User: The target is the Antitoxin SocA-like Panacea domain-containing protein from the Parcubacteria group.

Target sequence: MGKPMEDYRKDIDSVLLMYSVLRRLGSGEVGTFSQRLRSQKTQYLAQTFGISPAYDFNLYFRGPYSPSLAHDLFKLRTEKVEPKVENFTPEELENRFEKAASFLKEKSIRELELITTLHWLQTVAKLPKDAASKKLRVIKESNQEETTKAEAYVEELCQL

Starting nanobody, numbered sequentially along the chain: DVQLVESGGGLVQPGGSLRLSCAASGRTISDGLMGWFRQAPGKEREFVVAIDWDGLTYDAVSLEGRFTISRDNAKNTVYLQINSLRPEDTAVYYCASEGLRSSDTDDETEWFGYWGQGTLVTVSS

Model: All structures and binding changes discussed here are a computational model's predictions, not experimental observations.

User: What happens with R to Q at position 101, in the binder's CDR3?

Model: The mutant ranks about the same, so the starting design remains the baseline. Neither version can be placed reliably on the target, which leaves no contacts to compare.

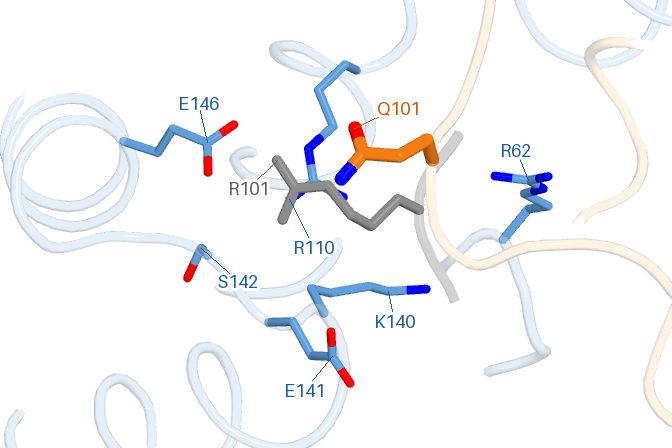
R to Q at position 101, with the old side chain gray, the new one orange and target residues, including R110, E141 and E146, blue. Throughout, dashed lines are the polar contacts of just the one model drawn; the text counts only contacts that most of the models share.

User: And L to I at position 33, in CDR1?

Model: Predicted affinity increases greatly, and this mutant becomes the baseline. The nanobody now takes up a definite position, with its I33 against the target's F33. Both side chains are hydrophobic and equal in size, so isoleucine's branching nearer the backbone may fit the aromatic ring better.

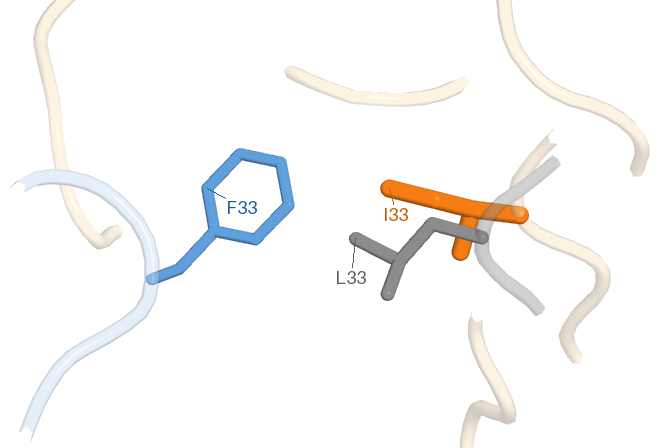
L to I at position 33, with target F33.

User: What about E to D at position 98, in CDR3?

Model: That is predicted to be very harmful. The binder's E98 rests against target F61 and R62 and forms a salt bridge with the arginine, whereas the mutant has no dependable placement. Aspartate keeps the charge but is one carbon shorter, suggesting that reach matters.

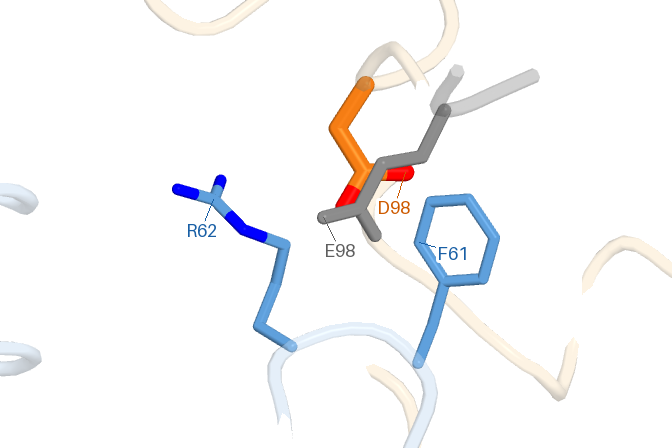
E to D at position 98, with target F61 and R62.

User: How does D to Y at position 106, in CDR3, fare?

Model: It ranks far lower. The binder's D106 hydrogen bonds to target T32 and S34, and to the backbone of F33 and S34. A small carboxylate suits such a site at the start of a helix. Bulky tyrosine probably cannot substitute, and no clear binding mode remains.

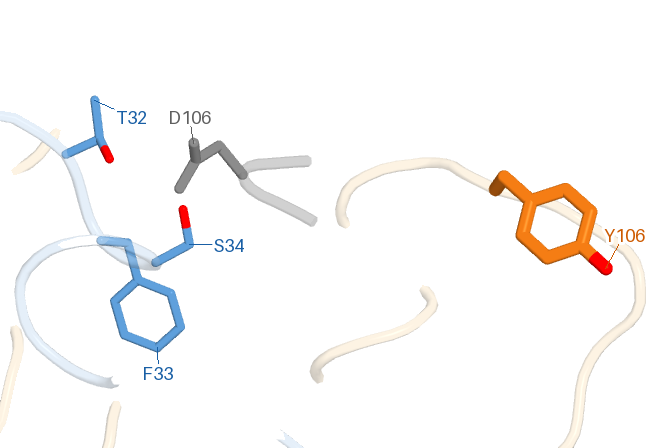
D to Y at position 106, overlaid on the baseline pose, with target T32, F33 and S34.

User: What does S to Y at position 102, in CDR3, do?

Model: It is predicted to diminish binding sharply. The binder's S102 only grazes target R62, yet with tyrosine the whole arrangement becomes uncertain. That light contact explains little, though the loop may lack room for a ring.

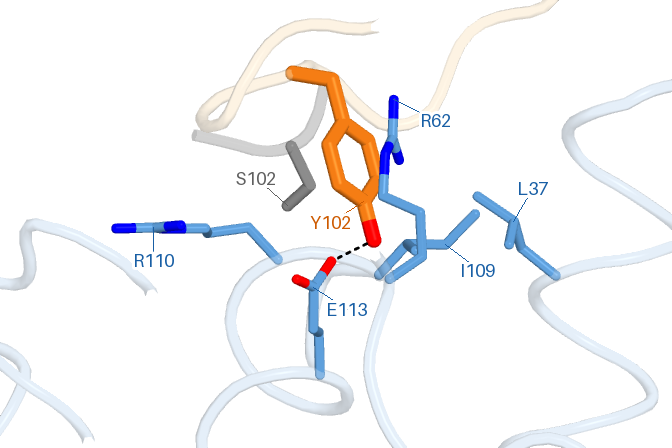
S to Y at position 102, with target R62, I109 and R110.

User: Suppose Y to V at position 58, in CDR2, comes with D to N at position 104, in CDR3?

Model: Together they are predicted to be very damaging. In the baseline, binder Y58 lies against target F33 and hydrogen bonds to target R36, while binder D104 meets target I109 and hydrogen bonds to the backbone of target R110. The mutant cannot be positioned with confidence. Losing the ring and hydroxyl, the negative charge, or both could be responsible.

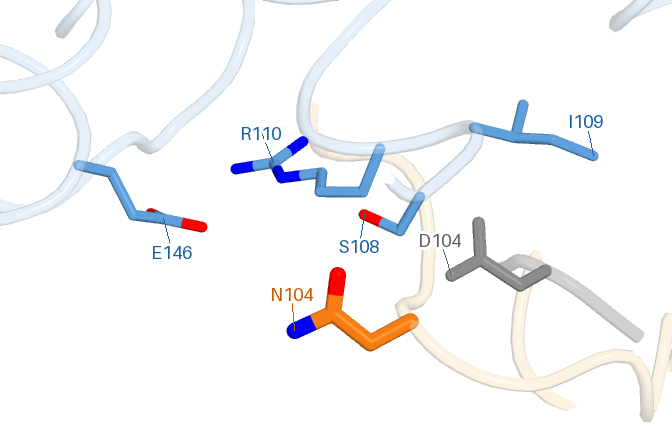
D to N at position 104, overlaid on the baseline pose, with target I109 and R110.

User: And L to M at position 100, in CDR3?

Model: Predicted affinity decreases steeply. The binder's L100 sits against target E141, and with methionine no convincing complex emerges. A longer, flexible side chain may be harder to accommodate, but this contact alone does not explain so large a drop.

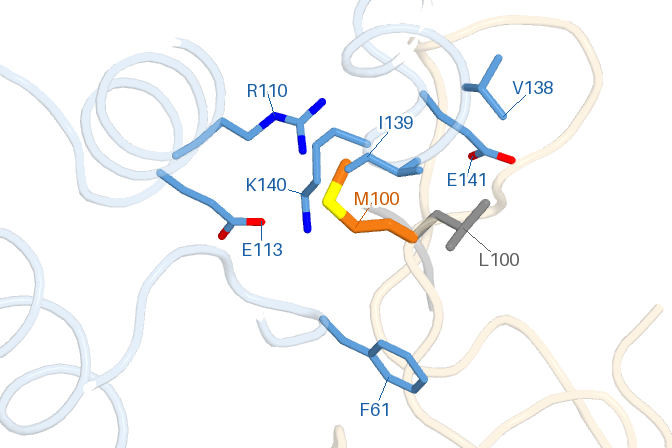
L to M at position 100, overlaid on the baseline pose, with target I139, K140 and E141.

User: What about combining S to Y at position 102 with D to Q at position 104?

Model: This CDR3 pair ranks far lower and has no reliable placement. It replaces both the serine that brushes target R62 and the aspartate that engages target I109 and R110. The tyrosine alone is already predicted to be very harmful, so the glutamine's effect cannot be read here.

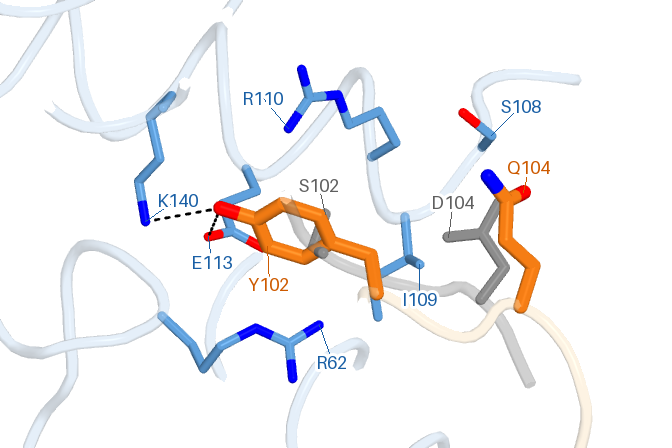
S to Y at position 102 and D to Q at position 104, with target R62, I109 and R110.

User: How about T to F at position 28, in CDR1?

Model: The mutation is predicted to be highly damaging. The binder's T28 makes only glancing contact with target F61. Phenylalanine could in principle pair with that ring, but the mutant's position on the target is unresolved. The contacts offer no clear reason.

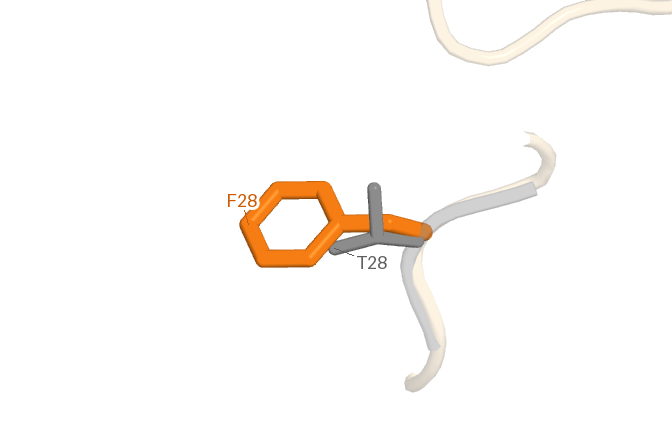
T to F at position 28, overlaid on the baseline pose, with no target residue near enough to draw.

User: What follows from D to R at position 31, in CDR1?

Model: It is predicted to boost binding, and R31 joins I33 in the baseline. The backbone hydrogen bond with target F61 persists, while packing moves from that residue to target Y60, and arginine adds a hydrogen bond to the backbone of target L59. Its longer side chain plausibly reaches surface that aspartate cannot. Elsewhere, binder L56 gains contact with target F74, and binder E98 stops packing against target R62.

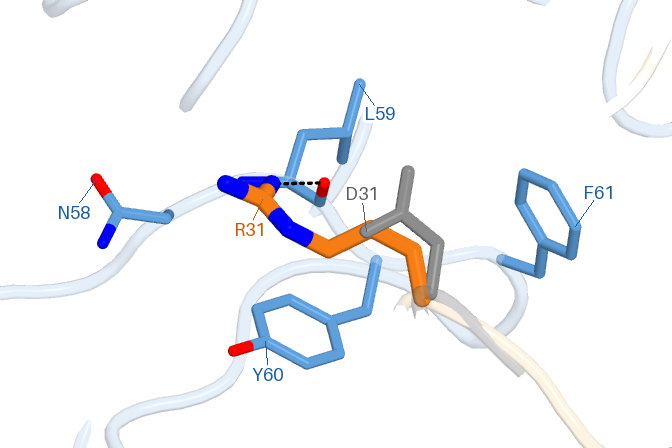
D to R at position 31, with target L59, Y60 and F61.

User: And next door, G to R at position 32?

Model: That mutant ranks far lower. The binder's G32 hardly reaches target F61, while arginine packs against it, and binder E98 regains its packing with target R62. However, binder R31 loses its backbone hydrogen bond to target F61. Glycine may permit the loop shape this bond needs, and extra packing apparently does not compensate.

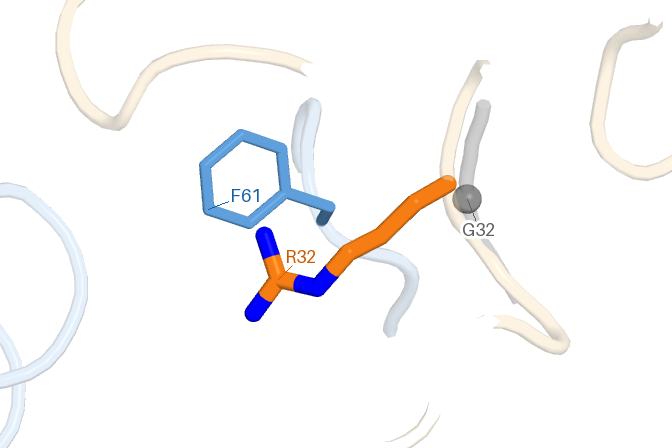
G to R at position 32, with target F61.

User: What does D to Q at position 104 do by itself?

Model: Predicted affinity decreases greatly. Aspartate's packing against target I109 and its hydrogen bond to the backbone of target R110 give way to faint contacts with target S108, I109 and R110. A short, negatively charged side chain seems to suit this helix start better than a neutral amide.

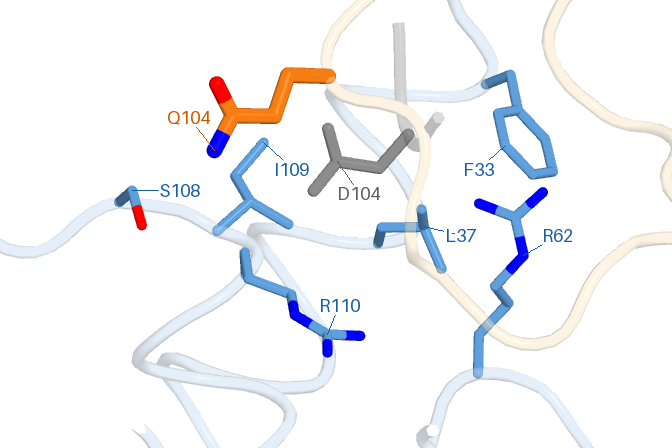
D to Q at position 104, with target S108, I109 and R110.

User: And S to Y at position 103, in CDR3?

Model: It is predicted to be strongly harmful. The backbone of binder S103 hydrogen bonds to target R62, but tyrosine merely skims that residue, although binder E98 packs against it again. The larger side chain probably pulls the backbone out of bonding position.

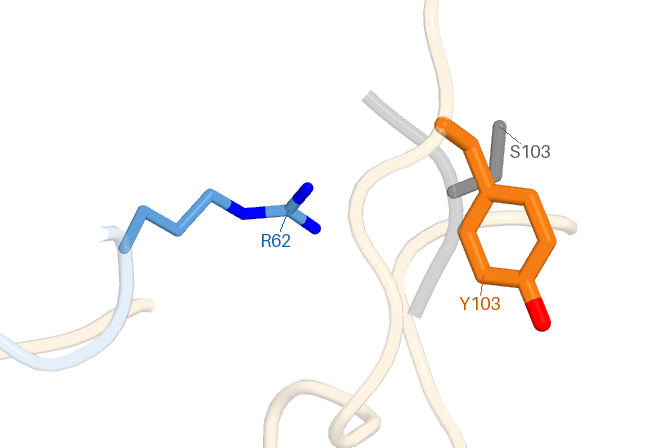
S to Y at position 103, with target R62.

User: What about R to H at position 31 together with D to E at position 52, in CDR2?

Model: The pair is predicted to diminish binding severely. In the baseline, binder R31 engages target L59, Y60 and F61, and binder D52 forms a salt bridge with target R36. The mutant yields no trustworthy arrangement. Histidine may fit poorly, or the longer glutamate may misalign the bridge, but the effects cannot be separated.

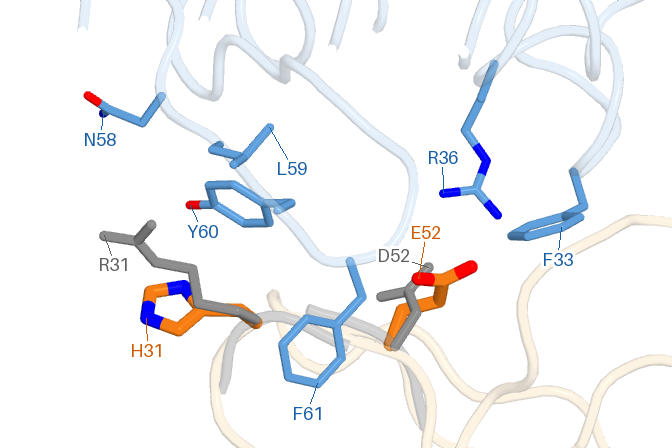
R to H at position 31 and D to E at position 52, overlaid on the baseline pose, with target R36, Y60 and F61.

User: How about R to I at position 31 together with L to G at position 100?

Model: This pair is predicted to be advantageous, and both mutations enter the baseline. Binder I31 gives up the hydrogen bond to target L59 but keeps the packing with Y60 and the backbone bond with F61. At binder position 100, packing against target I139, K140 and E141 is exchanged for hydrogen bonds from glycine's backbone to target R110 and E141. Glycine may let the loop approach this charged patch more closely, though neither mutation can be credited alone.

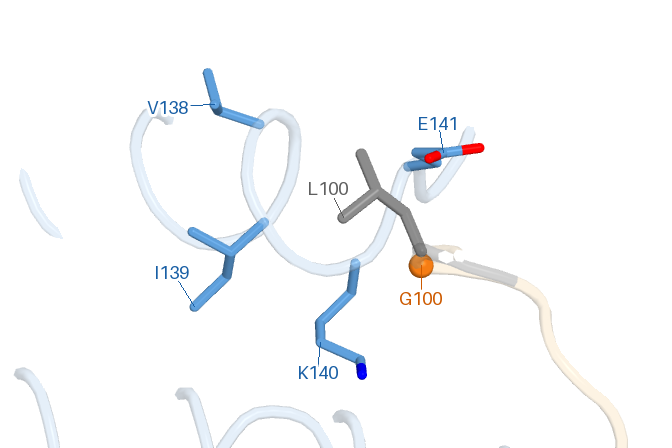
L to G at position 100, with target I139, K140 and E141.

User: On this baseline, what does S to Y at position 103 do?

Model: It ranks far lower here too. Binder S103 still bonds through its backbone to target R62, and this time the tyrosine mutant has no settled position at all. Both results point to limited room for a bulky residue.

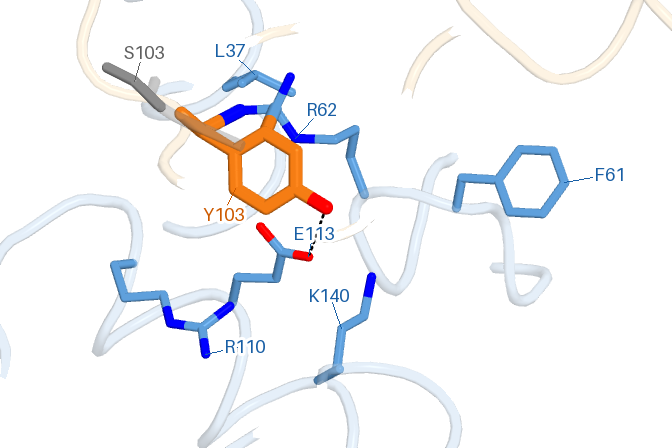
S to Y at position 103, with target F61, R62 and R110.

User: And D to E at position 52 with E to D at position 108, in CDR3?

Model: Predicted affinity decreases sharply. Binder D52 pairs with target R36, whereas binder E108 has no consistent partner on the target. Both charges are preserved, yet the complex becomes ill defined. A disturbed salt bridge is a reasonable guess, but an effect of position 108 on loop shape cannot be excluded.

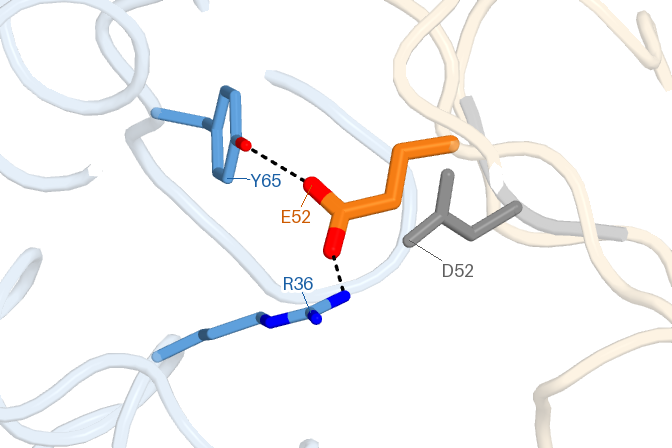
D to E at position 52, with target R36 and Y65.

User: What happens with I to A at position 33?

Model: It is predicted to be very damaging. Alanine still touches target F33, but the nanobody shifts. Binder A50, Y58 and G99 gain contacts with target F33, R36 and R62, respectively. Meanwhile, binder R27 leaves target F61, and binder I31 loses both its packing with target Y60 and its backbone bond to target F61. Isoleucine's particular shape appears to keep CDR1 aligned.

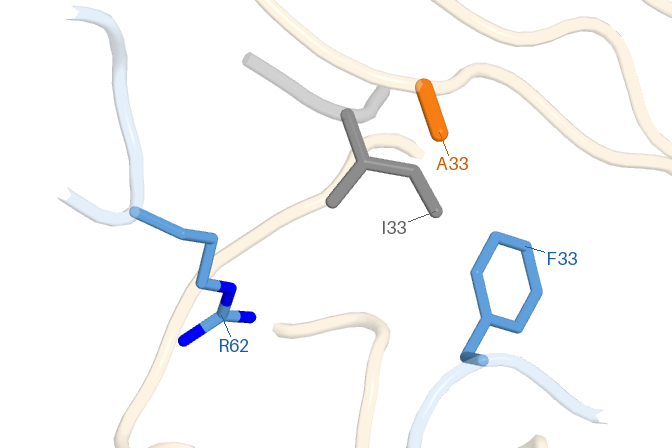
I to A at position 33, with target F33 and R62.

User: Which design comes out best overall, and what does this target want from a binder?

Model: The best carries D to I at position 31, L to I at position 33 and L to G at position 100. It ranks far higher than the start, and its interface is predicted with moderate confidence.

Its sequence is: DVQLVESGGGLVQPGGSLRLSCAASGRTISIGIMGWFRQAPGKEREFVVAIDWDGLTYDAVSLEGRFTISRDNAKNTVYLQINSLRPEDTAVYYCASEGGRSSDTDDETEWFGYWGQGTLVTVSS

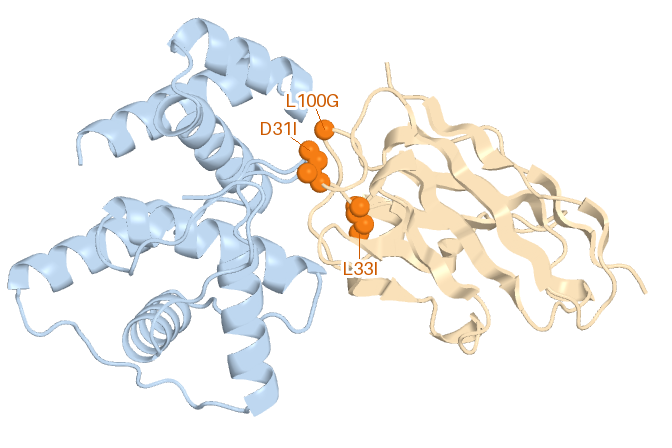
The whole final complex, with the target pale blue, the binder pale orange and side chains that differ from the start as orange spheres.

In CDR1, the predictions favor isoleucine at position 33 against target F33, and glycine at 32. At 31 they favor a residue that reaches target Y60 while keeping the backbone bond to F61, as arginine and isoleucine do.

In the modelled CDR2, binder D52 and D54 form salt bridges with target R36, which also hydrogen bonds to binder Y58. Binder W53 covers target F33, L37, Y60, R62 and Y65. No mutant isolates any of these CDR2 residues, so their importance is inferred mainly from contacts.

In CDR3, the predictions favor precisely placed acids: glutamate at 98 for target R62, aspartate at 104 beside target I109, and aspartate at 106 for target T32 through S34. They also favor small residues whose backbones can bond to the target, namely serines at 102 and 103 and, in company with binder I31, glycine at 100.

They disfavor bulky replacements at binder positions 28, 32, 102 and 103, methionine at 100, leucine or alanine at 33, and shortening or neutralizing the contacting CDR3 acids. On this surface, a residue with little target contact is not necessarily free to grow.